# Fitting a nanobody to an archaeal flagellin-like domain

How do you cover a greasy patch while satisfying the charges around it? That was the problem posed by the archaeal flagellin N-terminal-like domain protein from Haloquadratum walsbyi, whose strands display valines and isoleucines next to several glutamates. All structures and binding effects described here were predicted by computation, and none was measured.

Target sequence: MSGTAVLTSMAGCATIRDFTSDVALEEVNVFNMVDRQIKGSIEVVAPAGDIVIERTFELEHEQDQNIADVFGVTGEYVVNVELINTEIAGTSQAIKTVSIDDTNEQRIGAVLNTTQASEPIVIRVGTTPKDFLEVGN

Starting nanobody: QVKLQESGGGLVQPGESLTLSCAVSVRISDVLLMGWYRQAPGKQREMVASIARDGYASYLDSVKGRFTVSRDNTKNTVKLQMNSLKPEDTAIYYCNALVRLDSRLRLYWGQGTQVTVSS

Backbone model:
Amino acid sequence: MSGTAVLTSMAGCATIRDFTSDVALEEVNVFNMVDRQIKGSIEVVAPAGDIVIERTFELEHEQDQNIADVFGVTGEYVVNVELINTEIAGTSQAIKTVSIDDTNEQRIGAVLNTTQASEPIVIRVGTTPKDFLEVGN
Amino acid sequence: QVKLQESGGGLVQPGESLTLSCAVSVRISDVLLMGWYRQAPGKQREMVASIARDGYASYLDSVKGRFTVSRDNTKNTVKLQMNSLKPEDTAIYYCNALVRLDSRLRLYWGQGTQVTVSS
């Protein structure tokens, strides 16, 4: 759970805290950056080929779900995300294999978005919330 | 239910090539991800290559440029082309299929095929 807004009003200006600064990552994270509720599932397969995560999510705009205790070893992890009863720009499913080389620092993020029309469900590796949420493209 | 059968393993010299094949009992278009894994004696099983339903392929770093995964929807098979083989590629190779059934994700495995690269 994330997102704290501190509203400060002065001379007709309002400032809302950046969602990115309020996010606390775990090992696997799902972020909904679409301006509506999105329901879906996320599954993770560990390097030896075992399914280690099967979770559903129901996220409002700028909500995230964070999952700890996933990485037992380094290696190739498979991440599957499926949307339930919806799609984003014609996409309802994405699957990627990603490399985890440092289980202490690296995190997996799945970002639901409308800013990357060719990739509405982005699955990537990063270390900070900005690596997932400030993608320039 | 979902059955997979590997073939094409064998004994080769370093630098040679092999093609592994995996026959699948369901339509490959219904499979989310086909994977090739290997397990050498005394080591944990590791993913070598995978290919998603949309054709996106991924590879273990140590095999990139040497191995190519592909699928043939007509023959309902997935192949692993292994070029420039090295002794460290010696392992039992398994294919698997990741399938969603009744809202649950399931993994199905073949029985494995031995690849031995002489040292």

Numbering runs sequentially along each chain rather than following an antibody scheme. Every mutation was in the binder's recognition loops, CDR1 to CDR3, and each variant was compared with the baseline, the best design up to that point.

1. Y to W at position 56 in CDR2 came with L to P at position 105 in CDR3. Y56 had rested on target K96, while L105 had met target E43 and I51 and made a backbone hydrogen bond to E54. This sequence was predicted to bind much more loosely. W56 added target I95, but P105 lost I51 and the hydrogen bond. Proline lacks a backbone NH and restricts loop shape, which may explain the cost.

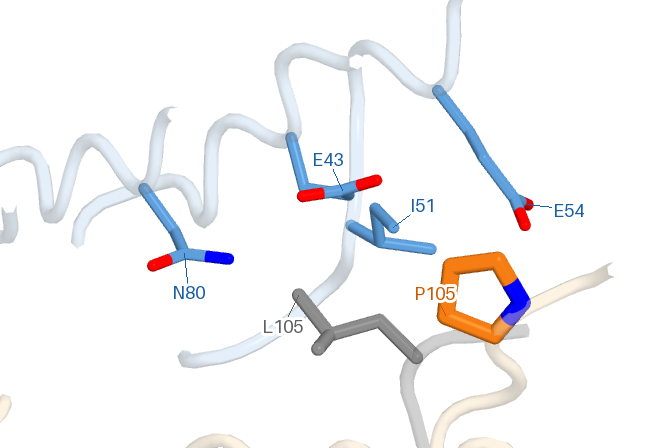
L to P at position 105 near target E43, I51 and E54, with the old side chain gray, the new one orange and target residues blue. The close-ups each come from a single predicted structure, whose polar contacts are dashed; some don't hold up in repeat predictions, and the text doesn't count them.

2. A to F at position 52 joined Y to W at position 56, both in CDR2. A52 had grazed target I95, and Y56 had leaned on K96. The binder appeared in the model to bind far less tightly. No reliable pose emerged, leaving no contacts to explain why.

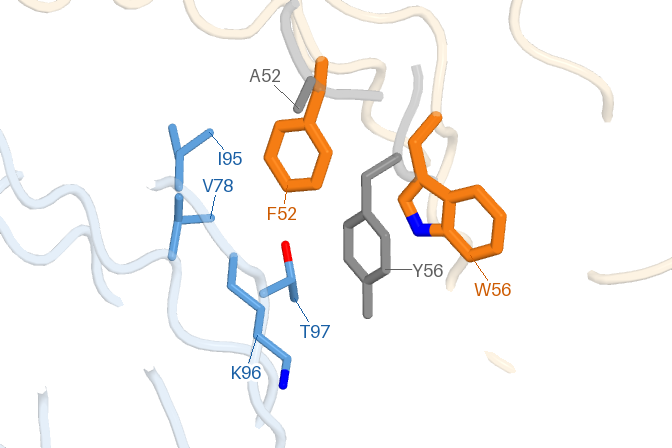
A to F at position 52 and Y to W at position 56, with target I95, K96 and T97.

3. R to N at position 100 and L to N at position 105 altered CDR3. R100 had formed salt bridges with target E43 and E82, and L105 had contacted E43, I51 and E54. Predicted affinity went down. N100 made no lasting contact, while N105 hydrogen-bonded to target E43 and E82. Neutral hydrogen bonds probably could not replace the charge pairing and leucine packing.

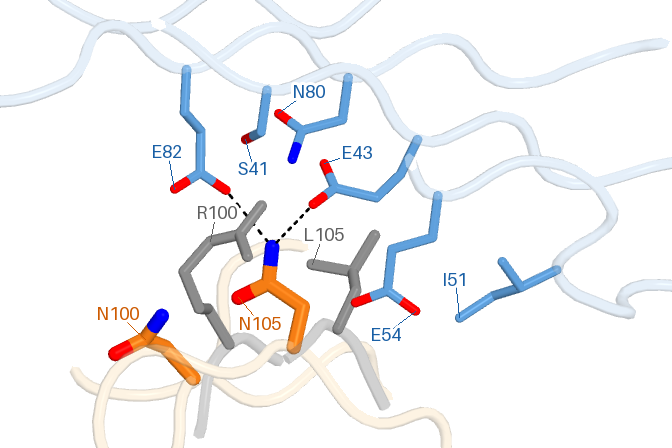
R to N at position 100 and L to N at position 105, with target E43, E54 and E82.

4. L to K at position 33 in CDR1 accompanied R to G at position 53 in CDR2. L33 had covered target V78 and I95, and R53 had hydrogen-bonded to Q93. The modelled grip was much looser than before. K33 only brushed V78, G53 lost contact, and the binder shifted, giving up hydrogen bonds to target P47 and T97 while gaining other contacts. A charge on the hydrophobic patch plausibly contributed.

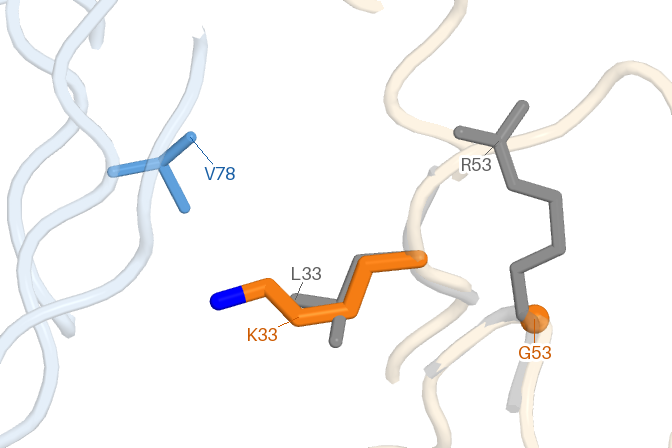
L to K at position 33 and R to G at position 53, with target V78 and the old binder overlaid on the new pose.

5. L to A at position 32 in CDR1 was paired with Y to T at position 56. L32 had skimmed target N80, E82, Q93 and I95, and Y56 had lain against K96. The sequence was predicted to bind more loosely. A32 grazed only Q93 and I95, and T56 had no stable partner, suggesting that the shorter side chains lacked reach.

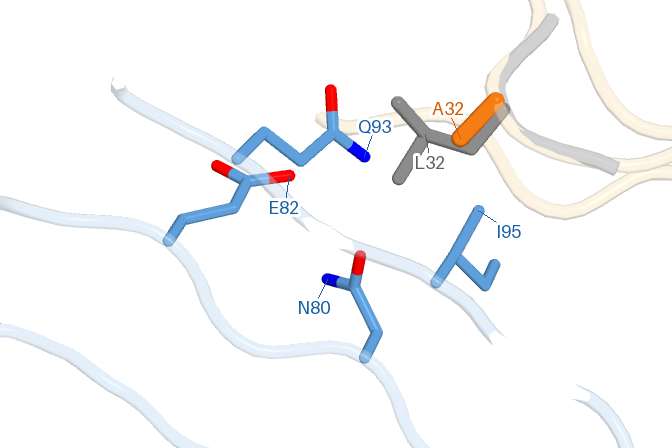
L to A at position 32, with target N80, E82, Q93 and I95.

6. L to Y at position 33 and R to K at position 53 replaced the leucine on target V78 and I95 and the arginine bonded to Q93. With these mutations, the binder was expected to bind less tightly. Y33 kept both partners, but K53 lost Q93, perhaps because lysine is shorter. CDR3 also lost packing against target V45 and I51.

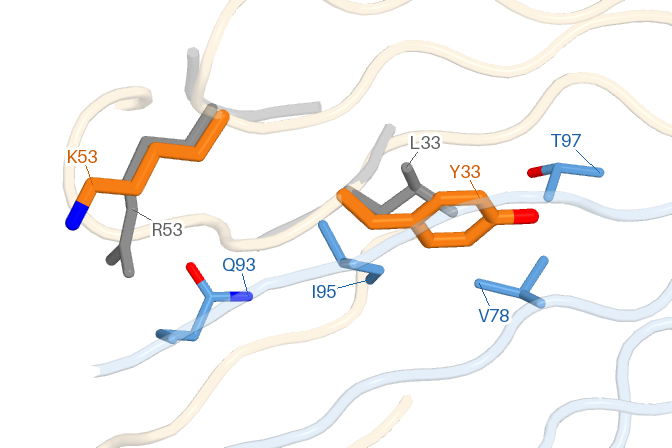
L to Y at position 33 and R to K at position 53, with target V78, Q93 and I95.

7. L to R at position 33 came with S to G at position 103 in CDR3. L33 had sat on target V78 and I95, whereas S103 had no consistent contact. Computed affinity fell sharply. R33 still reached both residues, but binder L98 left target V45. Charge on a nonpolar surface may have hurt, as may a floppier loop.

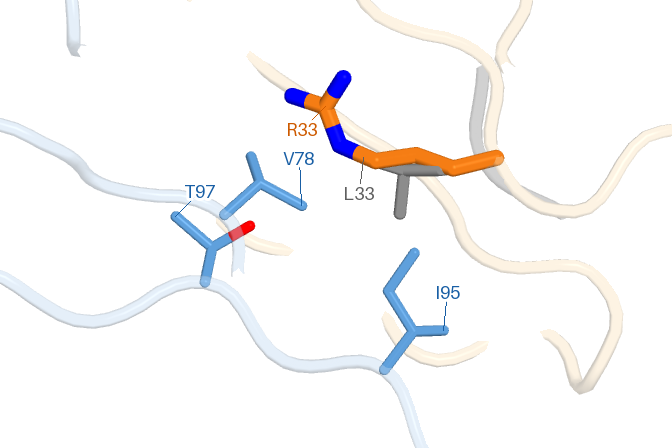
L to R at position 33, with target V78, I95 and T97.

8. L to M at position 33 joined Y to A at position 59 in CDR2. L33 had covered target V78 and I95, and Y59 had just reached E76. The predicted grip was tighter than before, and both mutations entered the baseline. M33 and A59 kept the same partners, so contacts did not explain the gain, although flexible methionine might have fitted the patch more comfortably.

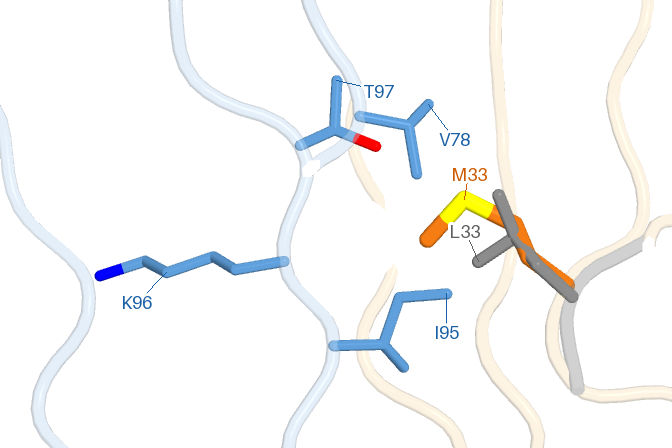
L to M at position 33, with target V78, I95 and K96.

9. Y to F at position 56 accompanied L to E at position 107 in CDR3. Y56 had rested on target K96, and L107 on V45 and I51. The sequence was predicted to bind far more loosely. Its pose was uncertain, but glutamate would seem a poor match for two hydrophobic residues near target D50.

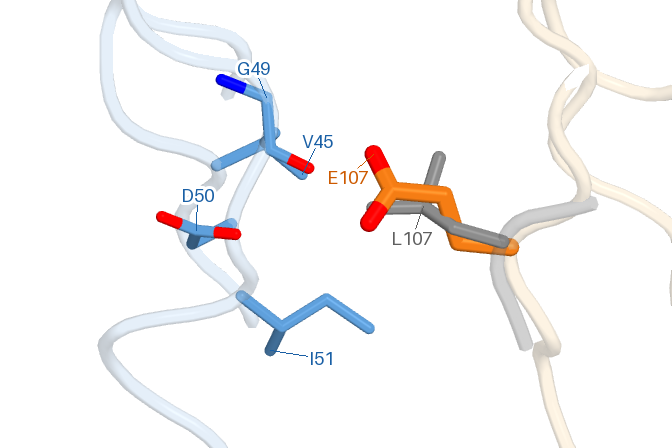
L to E at position 107, overlaid on the earlier design's pose, with target V45, D50 and I51.

10. A to G at position 52 and Y to W at position 56 changed the residues that had brushed target I95 and leaned on K96, respectively. The modelled binder held less tightly. W56 lay against target K96 and T97, while G52 lost contact. Glycine may have loosened CDR2, though tryptophan could also have been responsible.

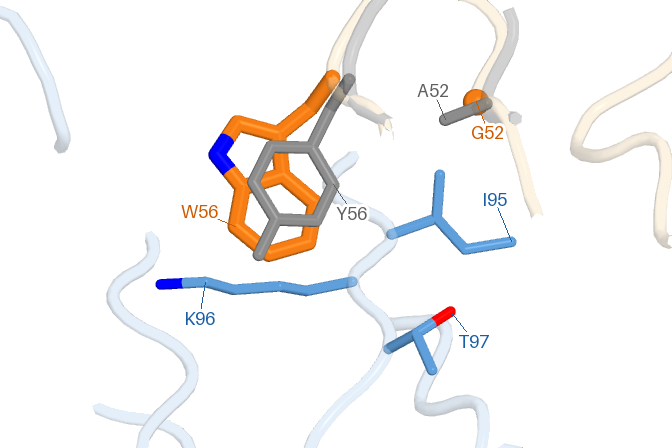
A to G at position 52 and Y to W at position 56, with target I95, K96 and T97.

11. L to N at position 32 came with S to D at position 58 in CDR2. Both originals had made light contacts, L32 around target Q93 and I95, and S58 with E76 and T97. Predicted affinity dropped steeply. N32 nevertheless hydrogen-bonded to target E82, and D58 pressed against T97. Placing an acid near target E76 may have outweighed those gains.

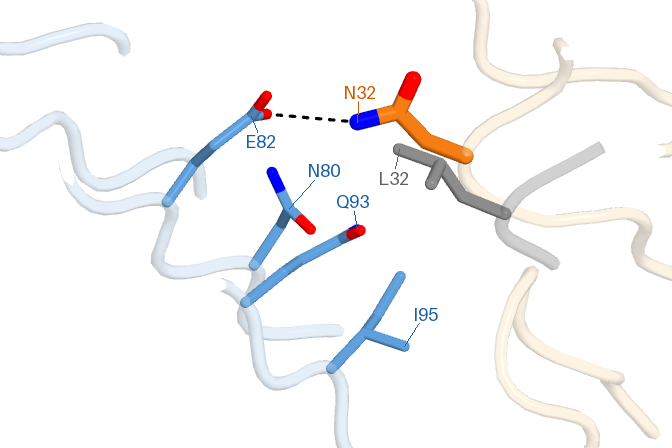
L to N at position 32, with target N80, E82, Q93 and I95.

12. M to V at position 33 was paired with Y to W at position 56. M33 had spanned target V78 and I95, and Y56 had met K96. The computed grip was much looser. V33 retained only I95, and W56 merely skimmed K96 and T97. Valine was probably too short to bridge the patch.

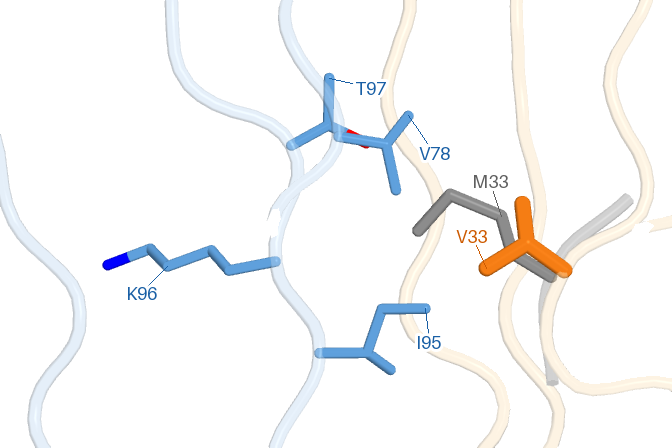
M to V at position 33, with target V78 and I95.

13. L to M at position 32 joined R to E at position 100. L32 had grazed target Q93 and its neighbors, while R100 had paired with E43 and E82. This sequence was expected to bind more loosely. M32 settled against Q93, but E100 sat close to target E82, likely turning attraction into repulsion.

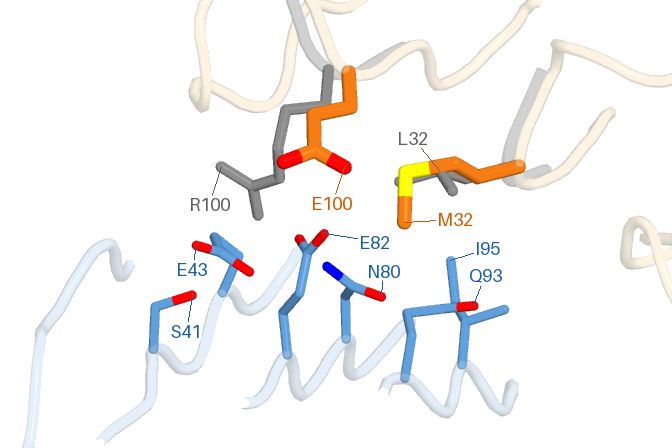
L to M at position 32 and R to E at position 100, with target E43, E82 and Q93.

14. S to L at position 50 in CDR2 accompanied L to Y at position 105. S50 had hydrogen-bonded to target T97, and L105 had contacted E43 and E54. The binder appeared in the prediction to bind less tightly. L50 met target V78 and T97, and Y105 added a hydrogen bond to E82. The new contacts apparently did not repay the losses, which included the serine's hydrogen bond and binder R100's salt bridge to target E43.

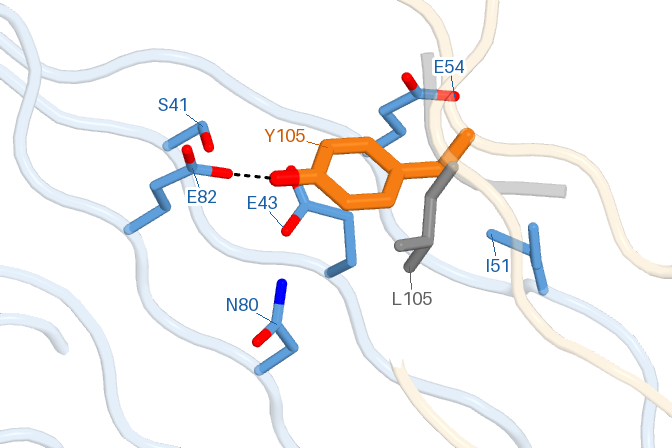
L to Y at position 105, with target E43, E54 and E82.

15. L to N at position 32 and M to W at position 33 changed adjacent residues. L32 had lightly touched the area around target Q93, and M33 had covered V78 and I95. Modelled affinity went down. Both replacements kept those partners, but binder M47 lost its backbone hydrogen bond to target P47 and its contact with V78. Bulky tryptophan may have nudged the framework away.

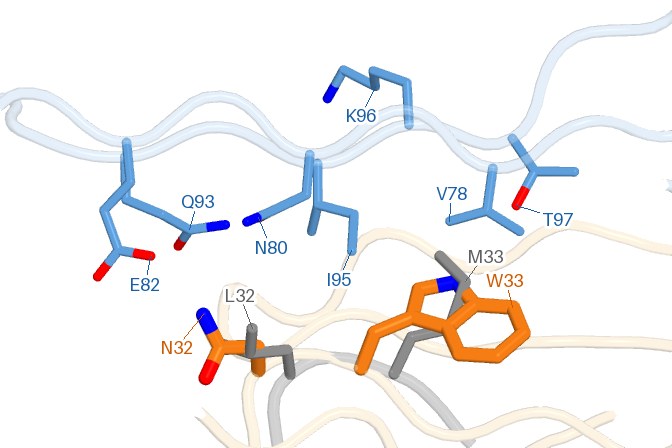
L to N at position 32 and M to W at position 33, with target V78, Q93 and I95.

16. Y to E at position 56 came with L to F at position 98 in CDR3. Y56 had rested on target K96, and L98 on V45. The predicted grip was tighter, and both mutations were kept. F98 reached target V45, V78 and I95, and binder L32 settled onto Q93 and I95. E56 only brushed K96, and binder R100 lost its bridge to target E43. Fuller hydrophobic coverage was a plausible cause, but neither mutation was tested alone.

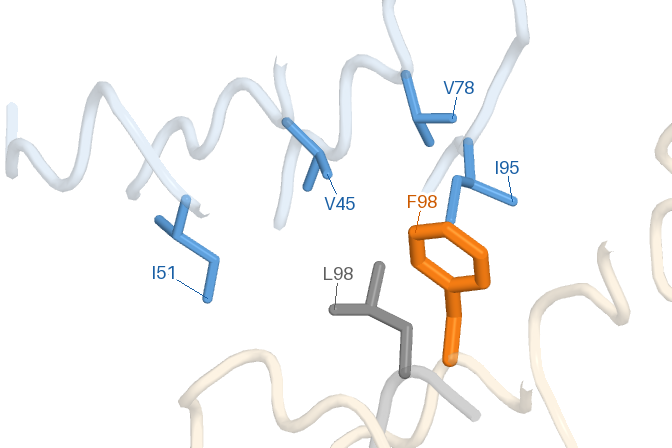
L to F at position 98, with target V45, V78 and I95.

Variant 16 was the best design overall, predicted to bind far more tightly than the start, with a confidently modelled interface. It carried L to M at position 33, Y to E at position 56, Y to A at position 59 and L to F at position 98.

Final sequence: QVKLQESGGGLVQPGESLTLSCAVSVRISDVLMMGWYRQAPGKQREMVASIARDGEASALDSVKGRFTVSRDNTKNTVKLQMNSLKPEDTAIYYCNAFVRLDSRLRLYWGQGTQVTVSS

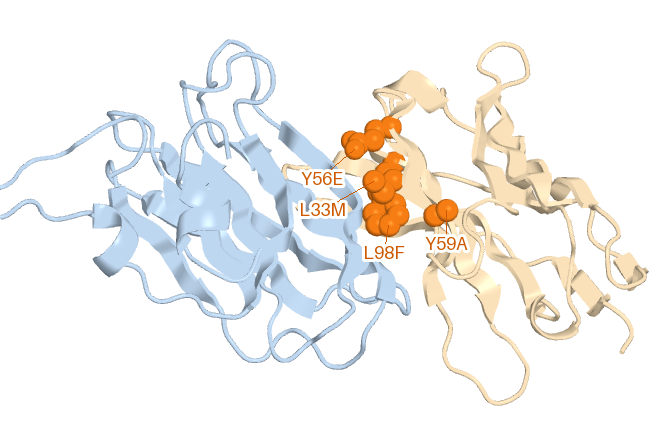
The final complex, with the target pale blue, the binder pale orange and the mutated side chains as orange spheres.

Because mutations came in pairs, what this target wants at any one position remains an inference. The predictions favored a hydrophobic center, with binder M33 and F98 over target V78 and I95, L107 on V45 and I51, and L32 on Q93 and I95. The binder's framework contributed too, with Y37, R45, M47 and W109 holding the target loop from P47 to G49.

Around that center, the predictions favored keeping polar partners: small S50 for target T97, long R53 for target Q93 and positive R100 for target E82. They also favored leucine at binder position 105, and accepted glutamate at 56 and alanine at 59.

They disfavored variants with positive, aromatic or short side chains at binder position 33, acids at 58, 100 or 107, tryptophan at 56, or glycine or phenylalanine at 52. Extra contacts alone did not ensure tighter predicted binding, since several variants gained them and still fell behind.